The target is a UPF0033 domain-containing protein from Actinomycetes.

Target sequence: MSPPIGPVEDSDDPAPDLDARGLKCPLPVIRLARLARDLPAGTTLHVLADDPAAESDIPAWTRMRGHTVTLERRGGHTAYAVVLG

Starting nanobody, numbered sequentially along the chain: QVQLVESGGGLVQAGGSLRLSCAASRYLSSGIVAAWFRRAPGKEREFVAAIFAAFDRTYYADSVKGRFTISRDHAKNTVSLQMNSLRPEDTAVYYCAILDLSSDDIPGDDDFYWGQGTRVTVSA

Every structure and outcome here reflects a computed view of the interface, not a laboratory measurement.

Lysine in place of the binder's Leu99, in CDR3, is computed to be neutral, so the starting design stays. Both side chains rest against target Ile30, suggesting that lysine's hydrocarbon stem can stand in for leucine. Binder Leu101 also reaches Ile30, while backbone hydrogen bonds to target Arg37 and Arg65 are lost.

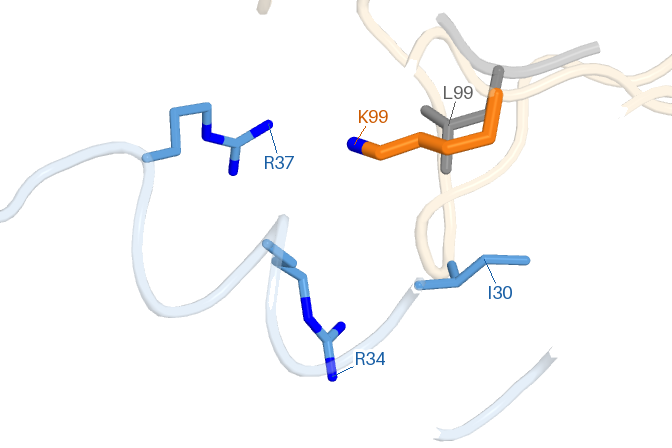
Lysine (orange) in place of Leu99 (gray), with target Ile30, Arg34 and Arg37 (blue). Here and below, any dashes link polar atoms that lie close in one sampled model; only those that persist from model to model count as bonds in the text.

A variant with tryptophan in place of Val33, leucine in place of Phe55 and glutamine in place of Ile106 is computed to be unfavorable. Originally, Val33 grazes target Pro26 and Ile30, Phe55 lies against Ala60 and Met64, and Ile106 against Ala33 and Arg34. The variant cannot be placed reliably on the target, and no single substitution can be blamed.

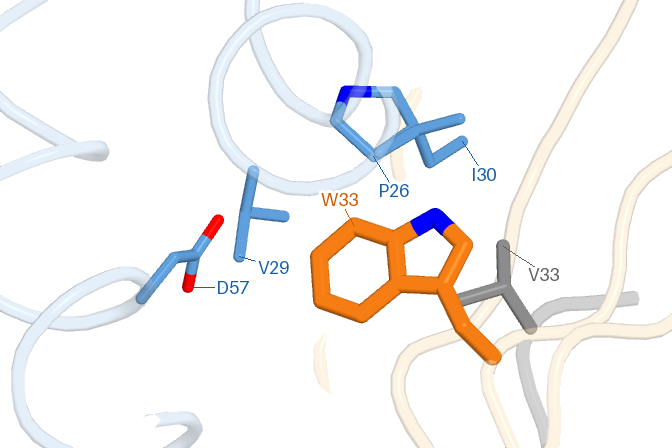
Tryptophan in place of Val33, with target Pro26, Val29, Ile30 and Asp57.

In CDR1, leucine in place of Gly31 is computed to be unfavorable. Glycine only brushes target Met64, and the variant's binding mode is uncertain. The loop may need glycine's small size or backbone freedom.

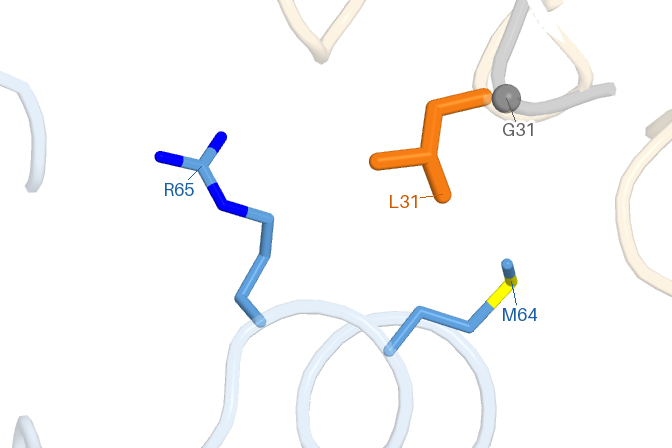
Leucine in place of Gly31, with target Met64 and Arg65.

Combining arginine in place of Gly31, tyrosine in place of Ala50 and tryptophan in place of Leu99 is computed to be unfavorable. The original residues lie by target Met64, Pro26 and Ile30, respectively. Every replacement is larger, so crowding is plausible, but there is no dependable structure to confirm it.

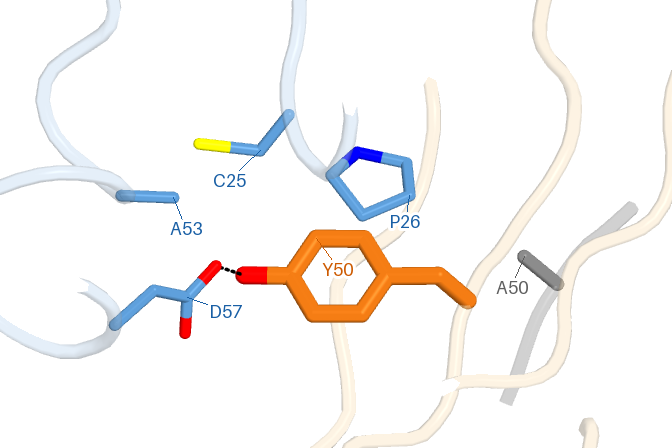
Tyrosine in place of Ala50, with target Cys25, Pro26, Ala53 and Asp57.

With arginine in place of Phe52, proline in place of Leu101 and aspartate in place of Gly108, the result is computed to be unfavorable. Beforehand, Phe52 contacts target Met64, Leu101 meets Trp61 with a backbone hydrogen bond, and Gly108 skims Arg34 and Arg37. The new arrangement is unresolved; lost nonpolar contact or a constrained CDR3 could contribute.

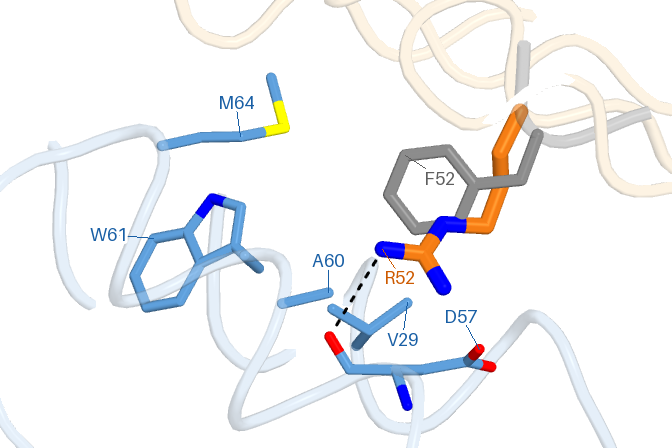
Arginine in place of Phe52, with target Val29, Asp57, Ala60, Trp61 and Met64.

Valine in place of Tyr59, in CDR2, is computed to make little difference and is not kept. Tyrosine covers target Cys25, Pro26 and Asp57 and hydrogen-bonds to that aspartate, whereas valine reaches only Cys25. Binder Phe52 shifts from target Met64 to Cys25, Pro26 and Val29, which may compensate.

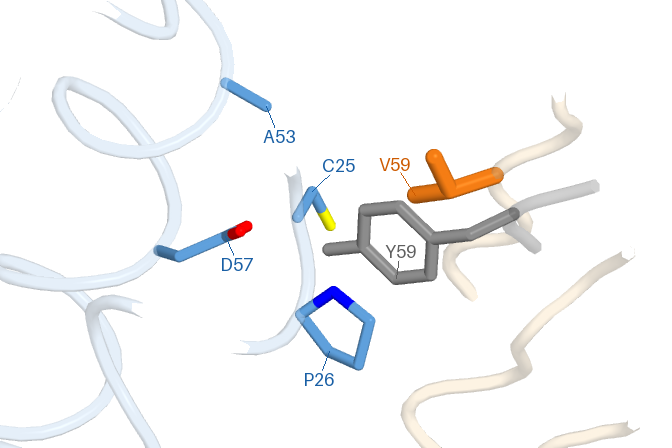
Valine in place of Tyr59, with target Cys25, Pro26, Ala53 and Asp57.

Proline in place of Asp104, in CDR3, is computed to be unfavorable. Aspartate forms a salt bridge with target Arg65, which proline cannot do. The variant has no trustworthy placement, so either the missing charge or a stiffer backbone could be responsible.

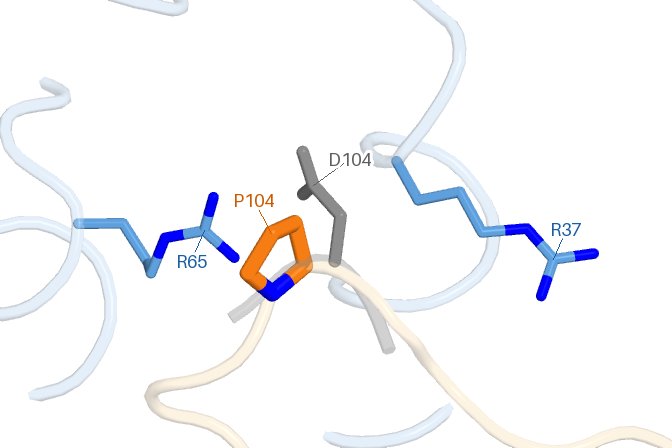
Proline in place of Asp104, with target Arg37 and Arg65.

Histidine in place of the binder's Arg57, in CDR2, is computed to be favorable and gives the best design so far. A salt bridge with target Asp57 becomes a hydrogen bond, and binder Leu101 gains contact with target Ile30. The compact ring may suit these surroundings, though the contacts do not clearly explain the gain.

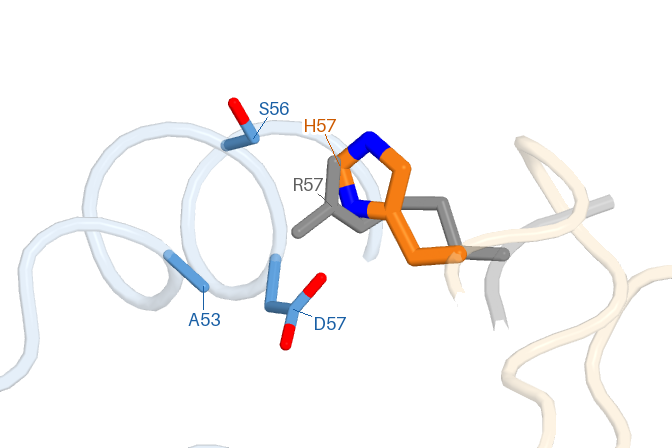
Histidine in place of binder Arg57, with target Ala53, Ser56 and Asp57.

On this His57 design, tyrosine in place of Phe52 is computed to be unfavorable. Either CDR2 ring sits against target Asp57 and Met64, so the contacts offer no explanation. One possibility is that the added hydroxyl is partly buried without a partner.

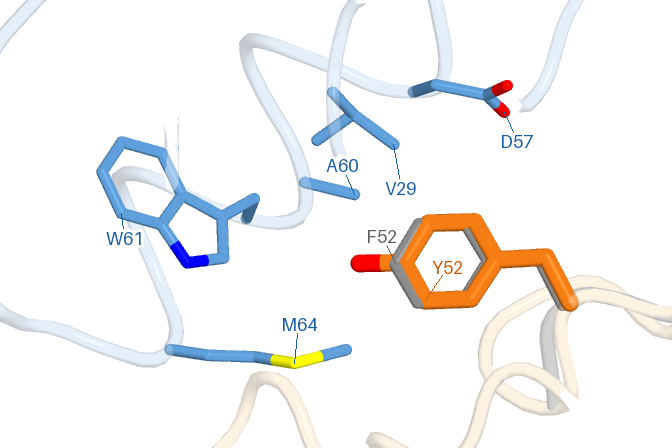
Tyrosine in place of Phe52, with target Val29, Asp57, Ala60, Trp61 and Met64.

Together, leucine in place of Gly31, histidine in place of Ile106 and isoleucine in place of Asp111 are computed to be strongly unfavorable. In the best design so far, Ile106 and Asp111 make backbone hydrogen bonds to target Arg37 and Arg34, respectively. No reliable complex emerges for the variant. Leu31 is unfavorable alone in the starting design, and removing an acid near the target's arginines may add to the cost.

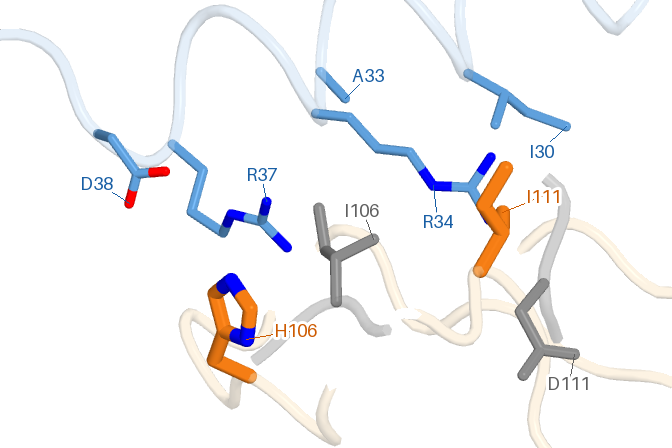
Histidine in place of Ile106 and isoleucine in place of Asp111, overlaid on the earlier design's pose, with target Ile30, Ala33, Arg34, Arg37 and Asp38.

Tyrosine in place of Ser102, in CDR3, is computed to be strongly unfavorable. Serine fits against target Met64, and with tyrosine the binder's position becomes uncertain. There may be too little room here for an aromatic ring.

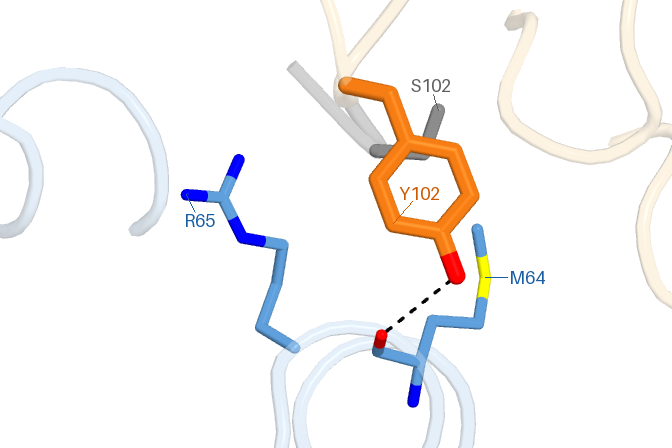
Tyrosine in place of Ser102, with target Met64 and Arg65.

Valine in place of Leu99 is computed to be strongly favorable and joins His57 in the best design so far. Valine keeps the contact with target Ile30. Meanwhile, binder Asp111 trades its backbone hydrogen bond to target Arg34 for contact with Leu27 and Arg31, including a salt bridge to the latter. The shorter side chain may let CDR3 settle better along this helix.

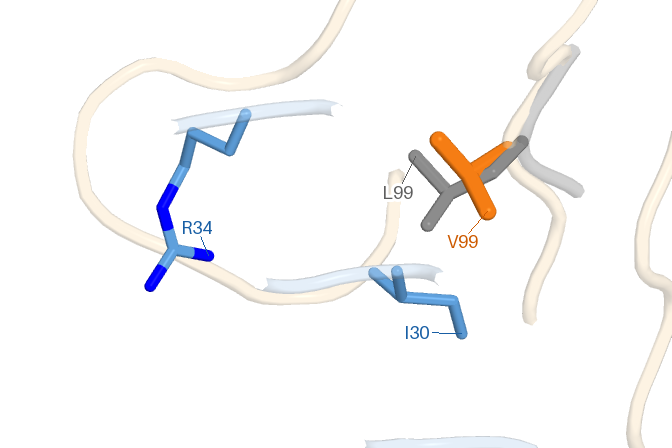
Valine in place of Leu99, with target Ile30 and Arg34.

A variant carrying phenylalanine in place of Val33 and tryptophan in place of both Ile106 and Gly108 is computed to be strongly unfavorable. Phe33 extends beyond target Pro26 and Ile30 to Cys25, Val29 and Asp57, but binder Ala50 and Tyr59 lose their hold on Pro26. Trp106 reaches target Ile30 yet lacks the backbone hydrogen bond to Arg37, and Trp108 finds no lasting partner. The added bulk seems to displace useful contacts.

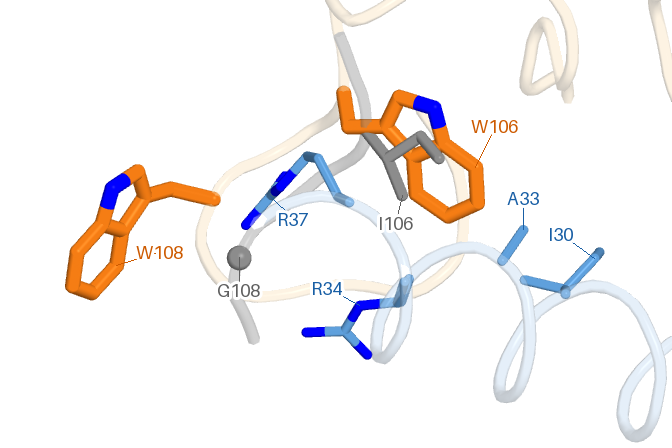
Tryptophan in place of both Ile106 and Gly108, with target Ile30, Ala33, Arg34 and Arg37.

Glutamate in place of Ile106 is computed to be strongly unfavorable. It forms a salt bridge with target Arg37 but gives up isoleucine's backbone hydrogen bond to that residue and its contacts with Ala33 and Arg34. Binder Pro107 gains contact with Arg37, while Asp110 loses a backbone hydrogen bond to target Arg34 and Asp111 leaves target Leu27. The new charge pair apparently cannot repay these losses.

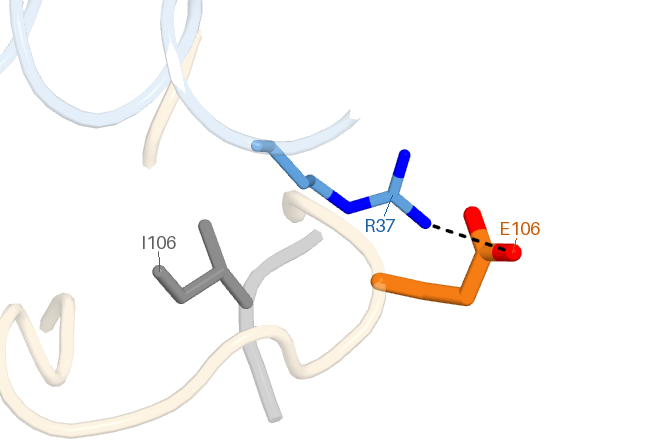
Glutamate in place of Ile106, with the old binder overlaid on the new pose beside target Arg37.

Methionine in place of Gly31, with tyrosine in place of both Phe55 and Ser103, is computed to be unfavorable. Met31 reaches target Trp61, Met64 and Arg65, and Tyr55 adds hydrogen bonding to target Asp57. However, Tyr103 loses serine's backbone hydrogen bond to Arg65, binder Leu101 loses its own to Trp61, and binder Ala54 contacts Met64 instead of Phe52 doing so. The disturbance to CDR3 may outweigh the additions.

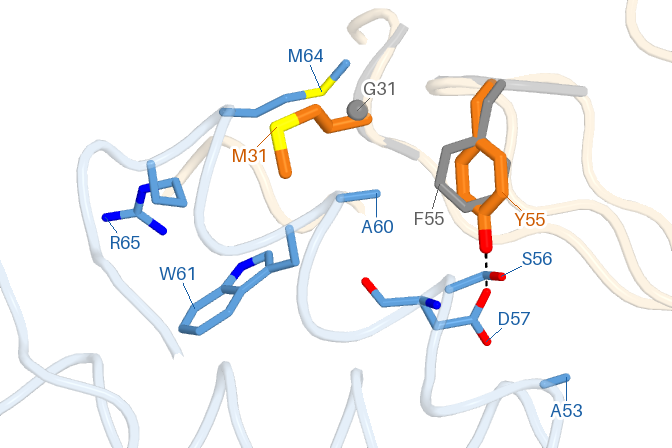
Tyrosine in place of Phe55 and methionine in place of Gly31, with target Ala53, Ser56, Asp57, Ala60, Trp61, Met64 and Arg65.

The combination of isoleucine in place of Phe55, arginine in place of His57 and aspartate in place of Ile106 is computed to be favorable, and all three are carried forward. Ile55 retains contact with target Ser56 and Ala60 and adds Asp57, while binder Phe52 also reaches Ala60. His57 by now only grazes the target, whereas Arg57 meets target Ala53 and hydrogen-bonds to Ser56. Asp106 exchanges isoleucine's contacts for a salt bridge with target Arg37. Being shorter than glutamate, it may make that pair with less disruption, but its share of the gain is unknown.

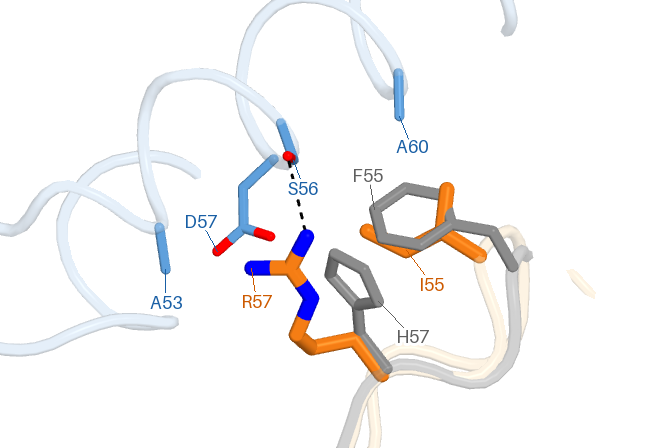
Isoleucine in place of Phe55 and arginine in place of His57, with target Ala53, Ser56, Asp57 and Ala60.

In this setting, histidine in place of the binder's Arg57 is computed to be neutral, and arginine stays. Histidine loses the contact with target Ala53 and the hydrogen bond to Ser56, only skimming Ser56 and Asp57. This suggests that the preceding gain owes more to Ile55, Asp106 or both than to arginine.

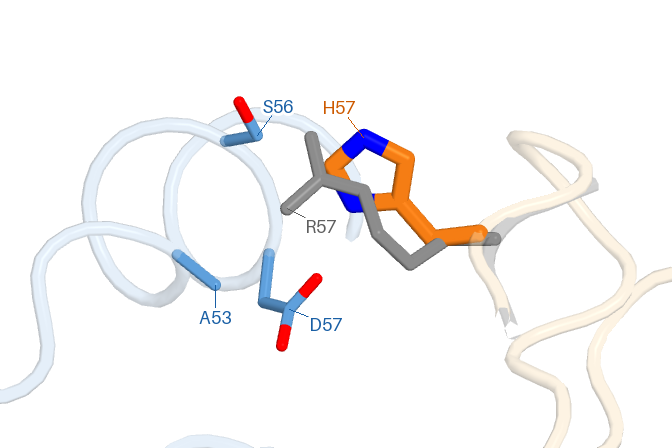
Histidine in place of binder Arg57, with target Ala53, Ser56 and Asp57.

The best design overall has isoleucine in place of Phe55, valine in place of Leu99 and aspartate in place of Ile106. It is computed to be strongly favorable relative to the start, and its interface is predicted with confidence.

Final sequence: QVQLVESGGGLVQAGGSLRLSCAASRYLSSGIVAAWFRRAPGKEREFVAAIFAAIDRTYYADSVKGRFTISRDHAKNTVSLQMNSLRPEDTAVYYCAIVDLSSDDDPGDDDFYWGQGTRVTVSA

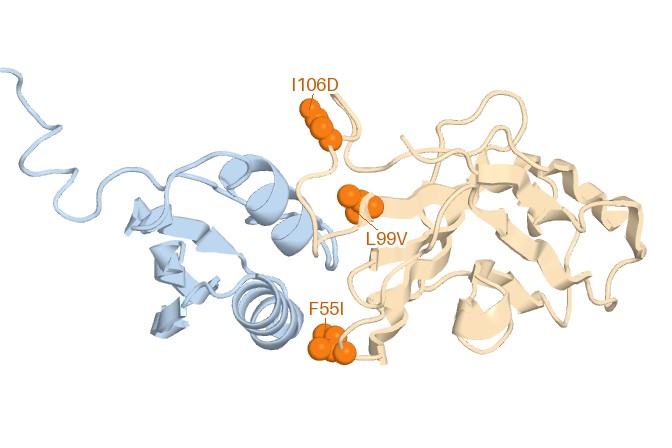
The whole final complex, with the target pale blue, the binder pale orange and side chains that differ from the start as orange spheres.

The predictions favor a binder that covers this target's nonpolar surface with closely fitted side chains. Binder Val33 and Ala50 meet target Pro26, while Val99, Leu101 and Phe112 gather around target Ile30, with Leu101 also holding Trp61. Valine at binder position 99 is the clearest single gain. In CDR2, phenylalanine is preferred to tyrosine at 52, against target Asp57, Ala60 and Met64, and Ile55 fits alongside. Positions 57 and 59 are more forgiving, accepting arginine or histidine and tyrosine or valine, respectively.

Around that core, the predictions favor an acidic CDR3 facing the target's arginines: Asp104 pairs with Arg65, Asp106 with Arg37, and Asp111 with Arg31 and Arg34, supported by backbone hydrogen bonds. Charge alone is insufficient, since glutamate at 106 fares poorly and aspartate there is favorable only as tested in combination. The predictions also argue against leucine at binder position 31, tyrosine at 102, proline at 104, and sets of bulky substitutions that add contacts at the expense of CDR3's backbone hydrogen bonds.